# Fitting a minibinder to a sugar epimerase

The surface covered by this binder was a stretch of beta strands and adjoining loops, where aromatic and aliphatic side chains lay among polar and charged ones. It belonged to a dTDP-4-dehydrorhamnose 3,5-epimerase family protein from Lactobacillales. Every structure and outcome here is a model's prediction, with no experiment behind it.

The target sequence: AEGKLQNNVSFSRKNVLRGLHAEPWDKYTSVADNGKVLGTWVDLREGETFGNIYQTVIDASKGIFVPRGVANGFQVLSDTVSYSYLVNDYWALELKPKYAFVNYSDPELGIEWENLEEAEVSEADKHHPLLKDVKPLKKEDLE

The 94-residue starting minibinder: QLSWKEVIQRAVRKLIKEIAKAYFNPPMPLEAAITIDKEIHKLLLELQKLLKEAEDNEDDEELLEKILKLIAKIEKLIVEQASKYYDKYEKKNQ

Folding the sequences together gives this model.
Amino acid sequence: AEGKLQNNVSFSRKNVLRGLHAEPWDKYTSVADNGKVLGTWVDLREGETFGNIYQTVIDASKGIFVPRGVANGFQVLSDTVSYSYLVNDYWALELKPKYAFVNYSDPELGIEWENLEEAEVSEADKHHPLLKDVKPLKKEDLE
Amino acid sequence: QLSWKEVIQRAVRKLIKEIAKAYFNPPMPLEAAITIDKEIHKLLLELQKLLKEAEDNEDDEELLEKILKLIAKIEKLIVEQASKYYDKYEKKNQ
Repeated sequence: AEGKLQNNVSFSRKNVLRGLHAEPWDKYTSVADNGKVLGTWVDLREGETFGNIYQTVIDASKGIFVPRGVANGFQVLSDTVSYSYLVNDYWALELKPKYAFVNYSDPELGIEWENLEEAEVSEADKHHPLLKDVKPLKKEDLE
Repeated sequence: QLSWKEVIQRAVRKLIKEIAKAYFNPPMPLEAAITIDKEIHKLLLELQKLLKEAEDNEDDEELLEKILKLIAKIEKLIVEQASKYYDKYEKKNQ
């Protein structure tokens, strides 16, 4: 887990849904094989962009940069996917309290997941706060 | 003295920080901030492959130098492209 901070690849099966997580680091992500995911982002940074949402299908043709303070997640659309990450702050052990989360199923977000009925979601990801209960992330807390 | 591993780790961390500065300071529309330029994306994919190879070849000085040169190339492209993107963003907000 903690040894996977710099250059990791994860393998997931169809309908796995993860998120929505705002990590305390910036990361570059890409699909490392011929898989596809539905990517979803929710801006949790304090200010006028708080709560803004973006979704797009990601395959090997796209590189995605996720800045700290932006919650991210995905649902696997292909039979399998290898999803790679490159992150910039993997040595700071005290960063755990700086994670932020928002519930993937919050109806106020209006996220259109591909197959929510069959989604495979971790217990942790089922229990994240709704957007209205998320404390917007201040700039000084992200630097 | 820094090991080659530490040198590479510092270079990669700096690179990611430069991307973050270029694309997300000041705040930009989420769609624009997330999608990486195609040329930079291609080079980042190559970097990831070389970093993985380096885990298995820790003493390969030629590989180390290749990685550092690639990082420098990516940094240069980020600076060049961020200048163009920042100009567009600044004009849109005036």

The binder met the target with two helices and the loop between them. Helix 1 lay against target F65, L86 and N88. The loop reached target W41 and Y54 and formed backbone hydrogen bonds with G63 and F65, while helix 2 covered target Y28. Each variant was made from the best design so far, called the baseline, and compared with it. All mutations were in the binder.

## 1. H41Q

In helix 2, H41 hydrogen-bonded to target Y28 and the A60 backbone, and rested against K62 and G63. For H41Q, predicted binding to the target was lower. The variant could not be placed reliably on the target. Glutamine can also form hydrogen bonds, but perhaps not with the geometry this site needed.

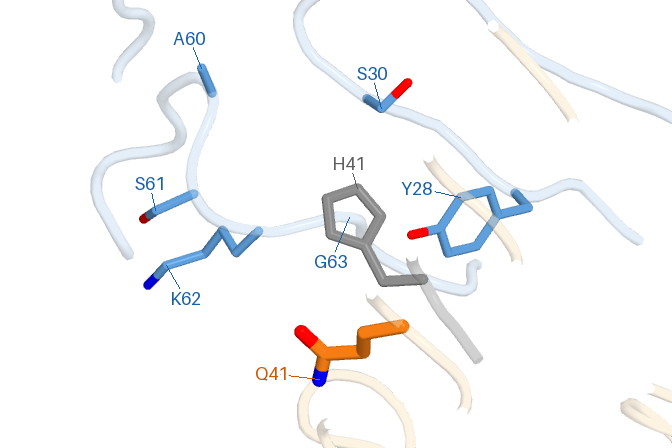
H41Q near target Y28, A60, K62 and G63, with the old side chain gray, the new one orange and target residues blue. Each close-up shows one of several predicted models, with close polar atoms joined by dashes; the discussion ignores those that don't recur across predictions.

## 2. L30A

Loop residue L30 lay against target W41, I53, Y54 and V70. Upon L30A, the complex was predicted to form about as readily. Alanine only grazed target R45 and T49, but binder A33 picked up target W41, suggesting that the loop could rearrange to compensate.

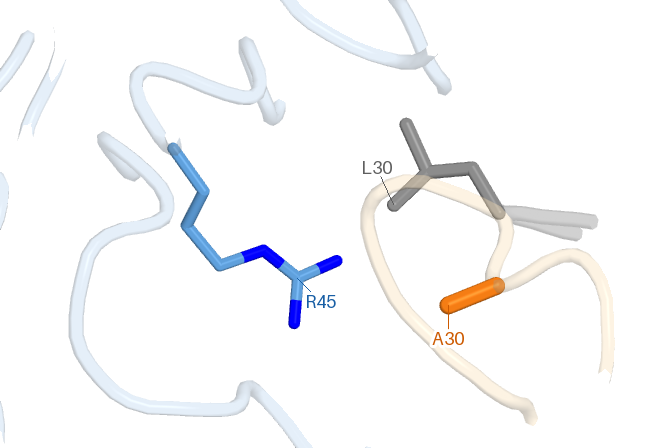
L30A near target R45, with the old binder overlaid on the new pose.

## 3. R13F

R13, in helix 1, touched target N88 and hydrogen-bonded to its backbone. The R13F variant was predicted to be about as able to bind as the baseline. Phenylalanine kept the contact without the hydrogen bond, so that bond probably contributed little.

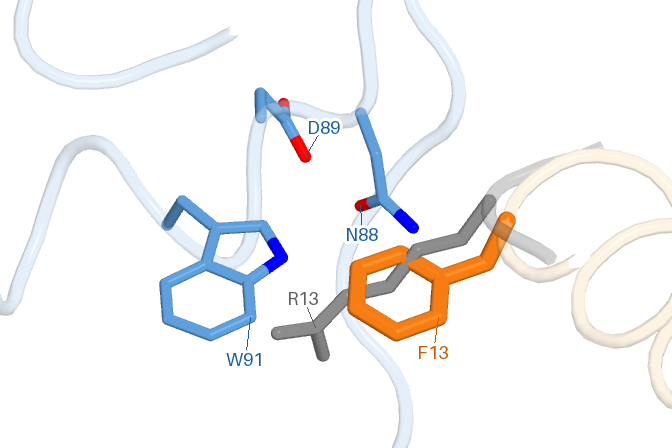
R13F beside target N88, D89 and W91.

## 4. Q48M

From helix 2, Q48 contacted target Y28 and hydrogen-bonded to S84 and, through its own backbone, to N7. Q48M on the binder left predicted binding flat against the baseline. Methionine lay along target Y28, S84 and Y85, possibly trading polar contacts for packing of similar value.

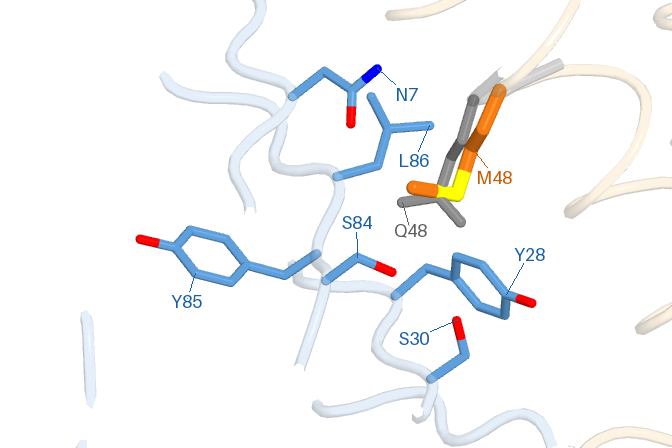
Q48M among target N7, Y28, S84 and Y85.

## 5. I36R

Loop residue I36 nestled against target Y28, G63 and F65, sharing a backbone hydrogen bond with G63. For I36R, predicted binding was much lower. No dependable bound structure emerged. A long, charged side chain was likely a poor match for a snug site between aromatic rings.

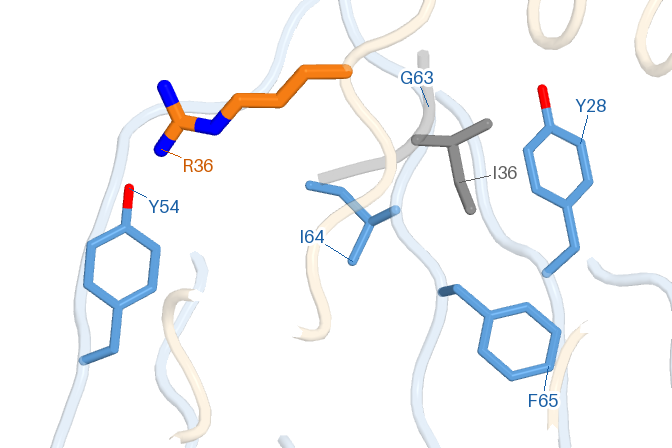
I36R near target Y28, G63 and F65, with the variant overlaid on the earlier pose.

## 6. L47S

L47, in helix 2, had no consistent contact with the target. Upon L47S, the complex was predicted to form far less readily, and its arrangement was uncertain. Contacts did not explain this, though a small polar serine may have weakened the helix or the binder's own packing.

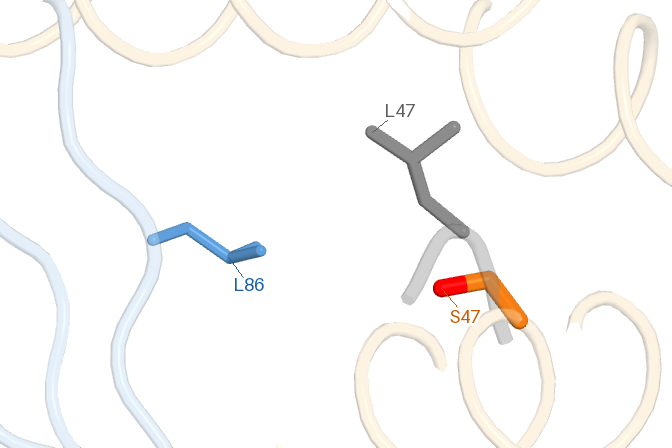
L47S shown with target L86.

## 7. L30V + E31K

In the loop, L30 covered the patch around target W41, and E31 touched target Y54. The L30V + E31K variant was expected to bind about as well as the baseline. Valine merely brushed target T49, as lysine did R45. Binder A33 and T35 gained contacts with target Y54, which may have offset the losses.

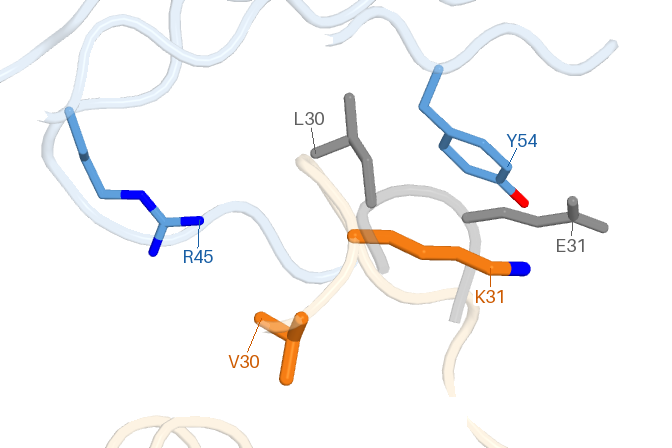
L30V + E31K near target R45 and Y54, with the old binder overlaid on the new pose.

## 8. E31L

Here E31, which leaned on target Y54, changed alone. With E31L on the binder, predicted binding stayed level. Leucine made only glancing contact with target R45 and P67, so the added hydrophobic surface apparently found little to cover.

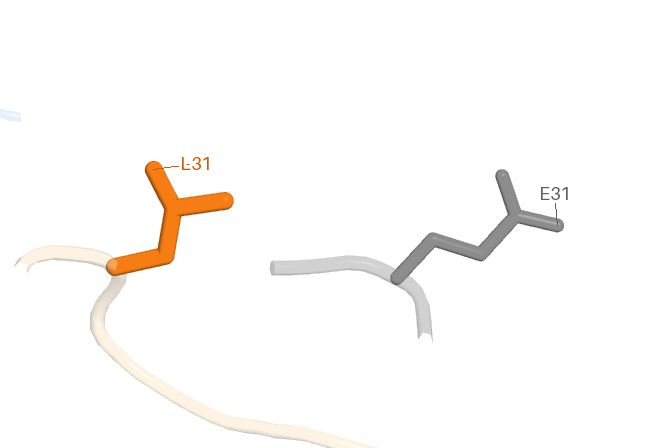
E31L, with the old binder overlaid on the new pose.

## 9. I16F

I16, in helix 1, sat against target D26, F65, L86 and N88. For I16F, predicted binding was higher, and this variant became the baseline. Phenylalanine kept target D26, F65 and L86 and reached V87 in place of N88, while binder L51 gained contact with target L86. The broad ring probably filled this partly hydrophobic site more completely.

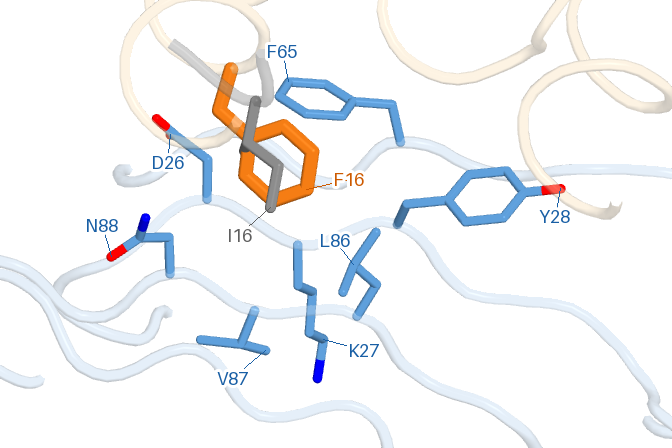
I16F among target D26, F65, L86, V87 and N88.

## 10. L30Y + H41L

L30 still lay on the target's W41 patch, and H41 hydrogen-bonded to target Y28 and the backbones of A60 and G63. Upon L30Y + H41L, the complex was predicted to form far less readily. The binder had no reliable placement. Leucine cannot make side-chain hydrogen bonds, a plausible cause, but the bulkier tyrosine could also have contributed.

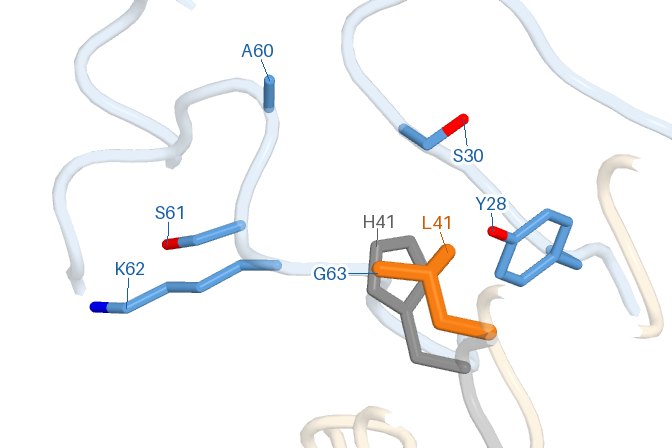
H41L near target Y28, A60 and G63.

## 11. K52Q

K52, in helix 2, touched target N7 and hydrogen-bonded to its backbone. The K52Q variant was predicted to be roughly as able to bind. Glutamine made no lasting target contact, suggesting that the lysine's bond was dispensable.

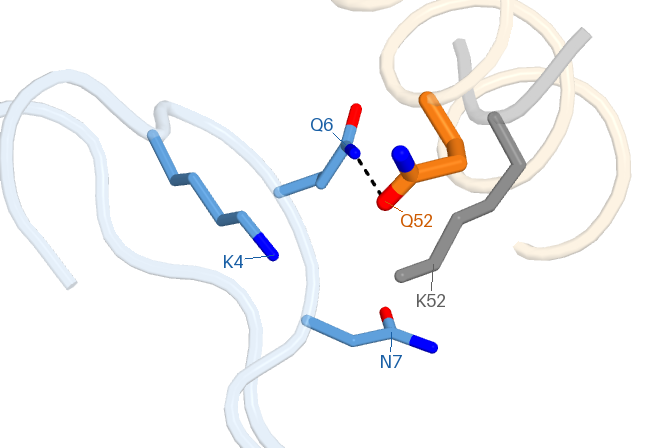
K52Q near target K4, Q6 and N7.

## 12. I36W

In this baseline, loop residue I36 contacted target Y28, G63, I64 and F65. I36W on the binder brought predicted binding down. Tryptophan found no stable contact, and the hydrogen bonds from the backbones of binder I34 and H41 to target F65 and Y28, respectively, disappeared. Like arginine, it was probably too large to let the loop sit close.

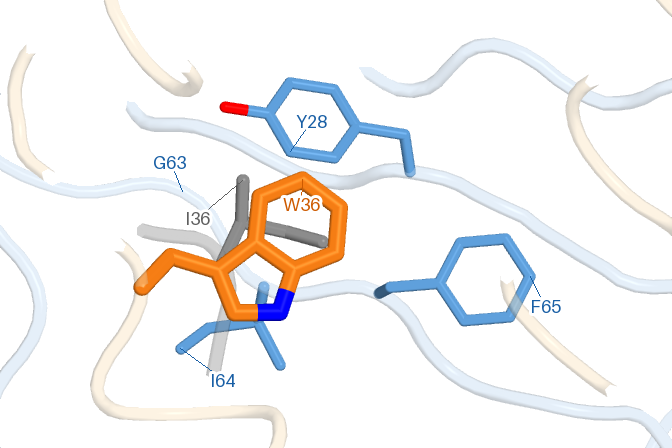
I36W beside target Y28, G63, I64 and F65.

## 13. A32P

A32 sat in the loop without a regular partner on the target. For A32P, predicted binding was higher, and the mutation joined I16F in the baseline. Proline settled against target D43, N52, I53, Y54 and V70. Binder L30 left that patch, while binder A33 reached target W41 and V66, and binder T35 hydrogen-bonded to target Y54. Proline's ring may have both supplied packing surface and stiffened the loop in a suitable shape.

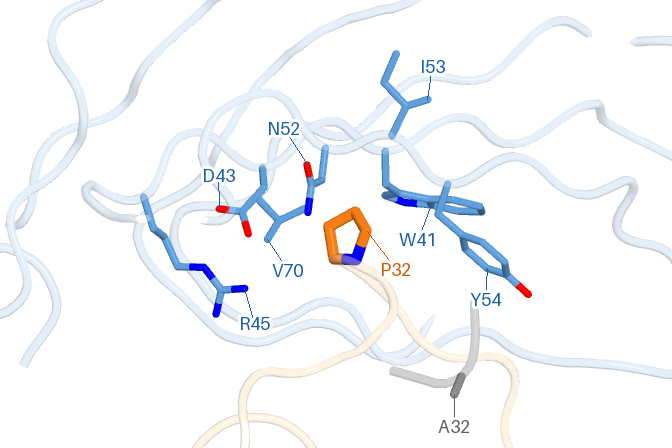
A32P near target W41, D43, I53, Y54 and V70, with the old binder overlaid on the new pose.

## 14. T35W

Besides its bond to target Y54, loop residue T35 touched target K62 and I64. Upon T35W, the complex was predicted to form much less readily. Tryptophan retained those interactions and added target T56, so the contacts did not explain the drop. Its bulk may have strained the loop.

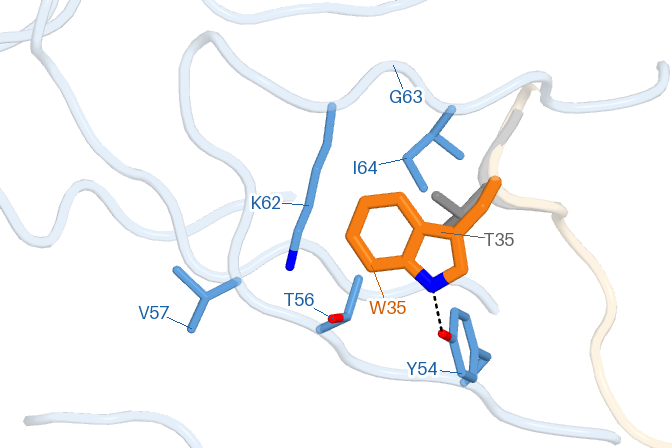
T35W among target Y54, T56, K62 and I64.

## 15. A20R + L44F

A20 in helix 1 touched target F65, and L44 in helix 2 touched target Y28. The A20R + L44F variant was predicted to be better able to bind, and both mutations entered the baseline. Arginine formed a salt bridge with target D26 and lay along F65, P67 and R68, despite R68's like charge. Phenylalanine stayed on target Y28. Charge pairing, aromatic packing or both could have helped, as neither mutation was tried alone.

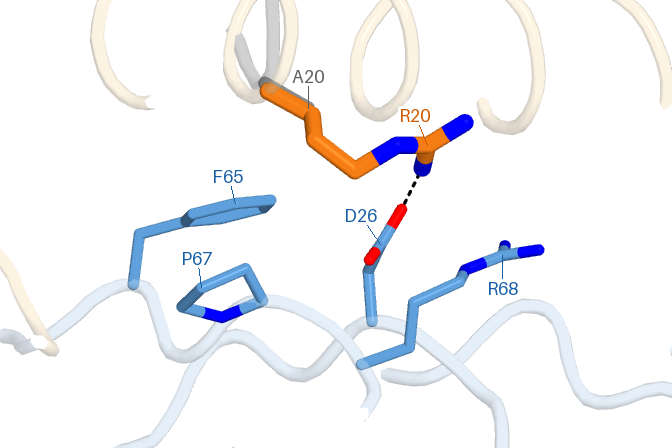
A20R beside target D26, F65, P67 and R68.

## 16. F16L + L51E

F16 contacted target D26, K27, F65, L86 and V87, while L51 in helix 2 covered target L5 and L86. With F16L + L51E on the binder, predicted binding fell. Leucine lost target K27 and L86 while gaining N88, and glutamate only skimmed N7 and L86. Poorer hydrophobic cover around target L86 was a likely cause, and either mutation could have been responsible.

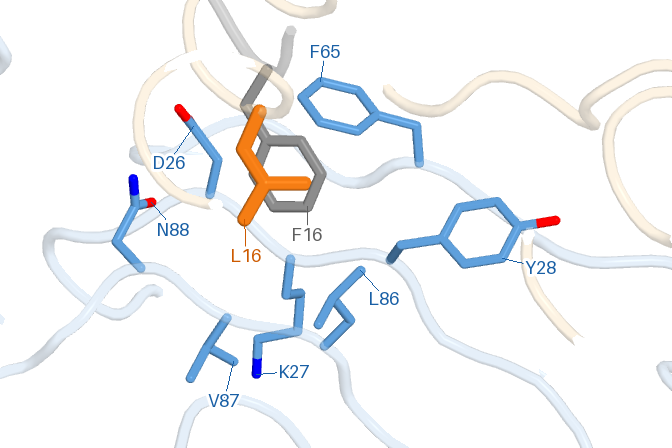
F16L among target D26, K27, F65, L86 and V87.

## 17. K52R

By now, K52 in helix 2 made only faint contact with target N7. For K52R, predicted binding was steady. Arginine kept the same charge and the same marginal contact, consistent with a position that mattered little.

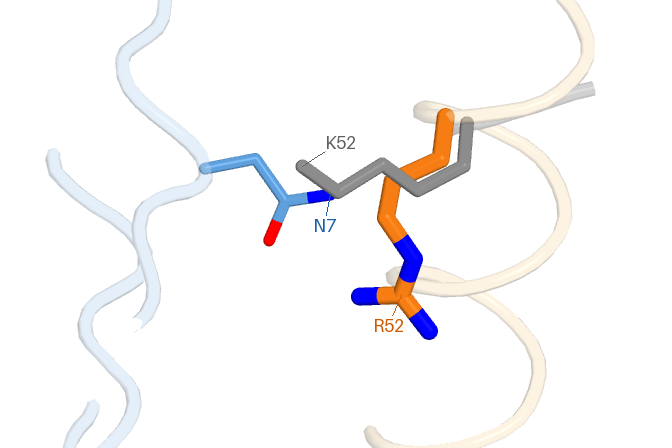
K52R near target N7.

## 18. I34V

Loop residue I34 shared a backbone hydrogen bond with target F65. Upon I34V, the complex was predicted to form about as readily. Valine preserved the bond, presumably because a slightly shorter branched side chain left the backbone in place.

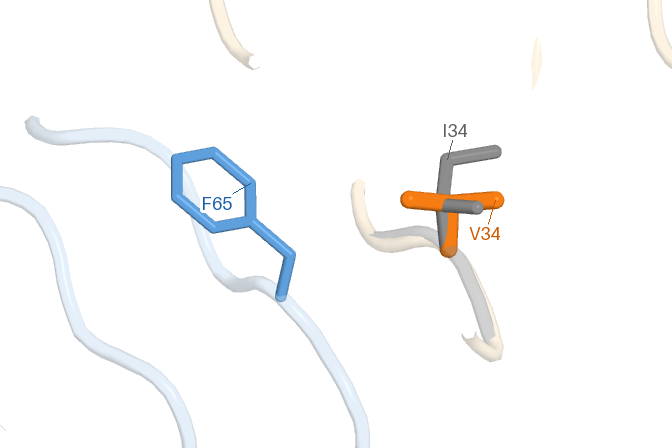
I34V beside target F65.

## 19. Q9L + H41N

The backbone of Q9, in helix 1, hydrogen-bonded to target N88, while H41 bonded to target Y28, A60 and G63. The Q9L + H41N variant was predicted to bind about as well, so the baseline stood. Leucine met target G3 and L5, asparagine kept a bond to target Y28, and binder K38 gained a backbone bond with target S61. Asparagine may have partly replaced histidine, with the new contacts making up the rest.

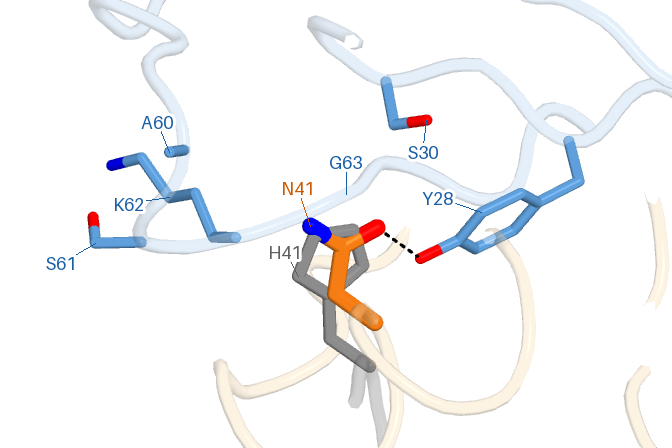
H41N near target Y28, S61 and K62.

## What this target wants from a binder

The best design came from variant 15 and carried I16F + A20R + A32P + L44F. Its predicted binding was far better than the starting design's, and its interface was modelled with confidence.

The final sequence: QLSWKEVIQRAVRKLFKEIRKAYFNPPMPLEPAITIDKEIHKLFLELQKLLKEAEDNEDDEELLEKILKLIAKIEKLIVEQASKYYDKYEKKNQ

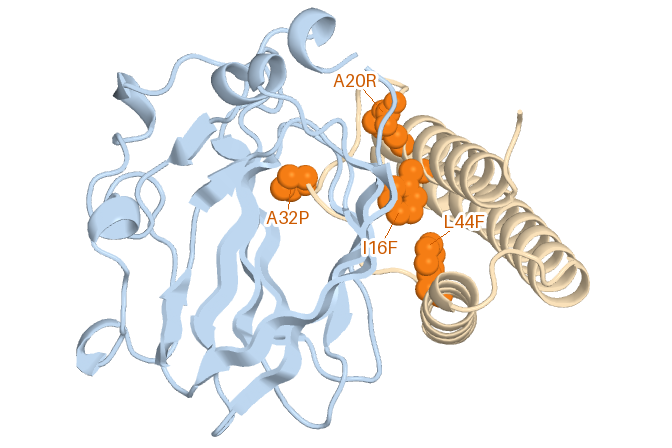
The final complex, with the target pale blue, the binder pale orange and side chains that differ from the start as orange spheres.

On the helices, the predictions favored hydrophobic cover over target F65, L86 and Y28. Phenylalanine at binder position 16 was the clearest example, with I19, F24 and L51 also covering this surface. Arginine at 20, within reach of target D26, and phenylalanine at 44 were favored as a pair. Position 41 suited a hydrogen-bonding partner for target Y28: histidine was retained and asparagine was tolerated alongside Q9L, but glutamine fell short.

In the binder's loop, the predictions favored compact side chains: proline at 32 on the patch around target Y54, threonine at 35 and isoleucine at 36, with backbone hydrogen bonds to target G63 and F65 intact. Binder positions 13, 31, 48 and 52 accepted the substitutions tried without gain, as 30 and 34 did smaller residues.

The predictions argued against bulky replacements at binder positions 35 and 36, and against the pairs L30Y + H41L and F16L + L51E. They also favored keeping leucine over serine at 47, even though it had no regular contact with the target.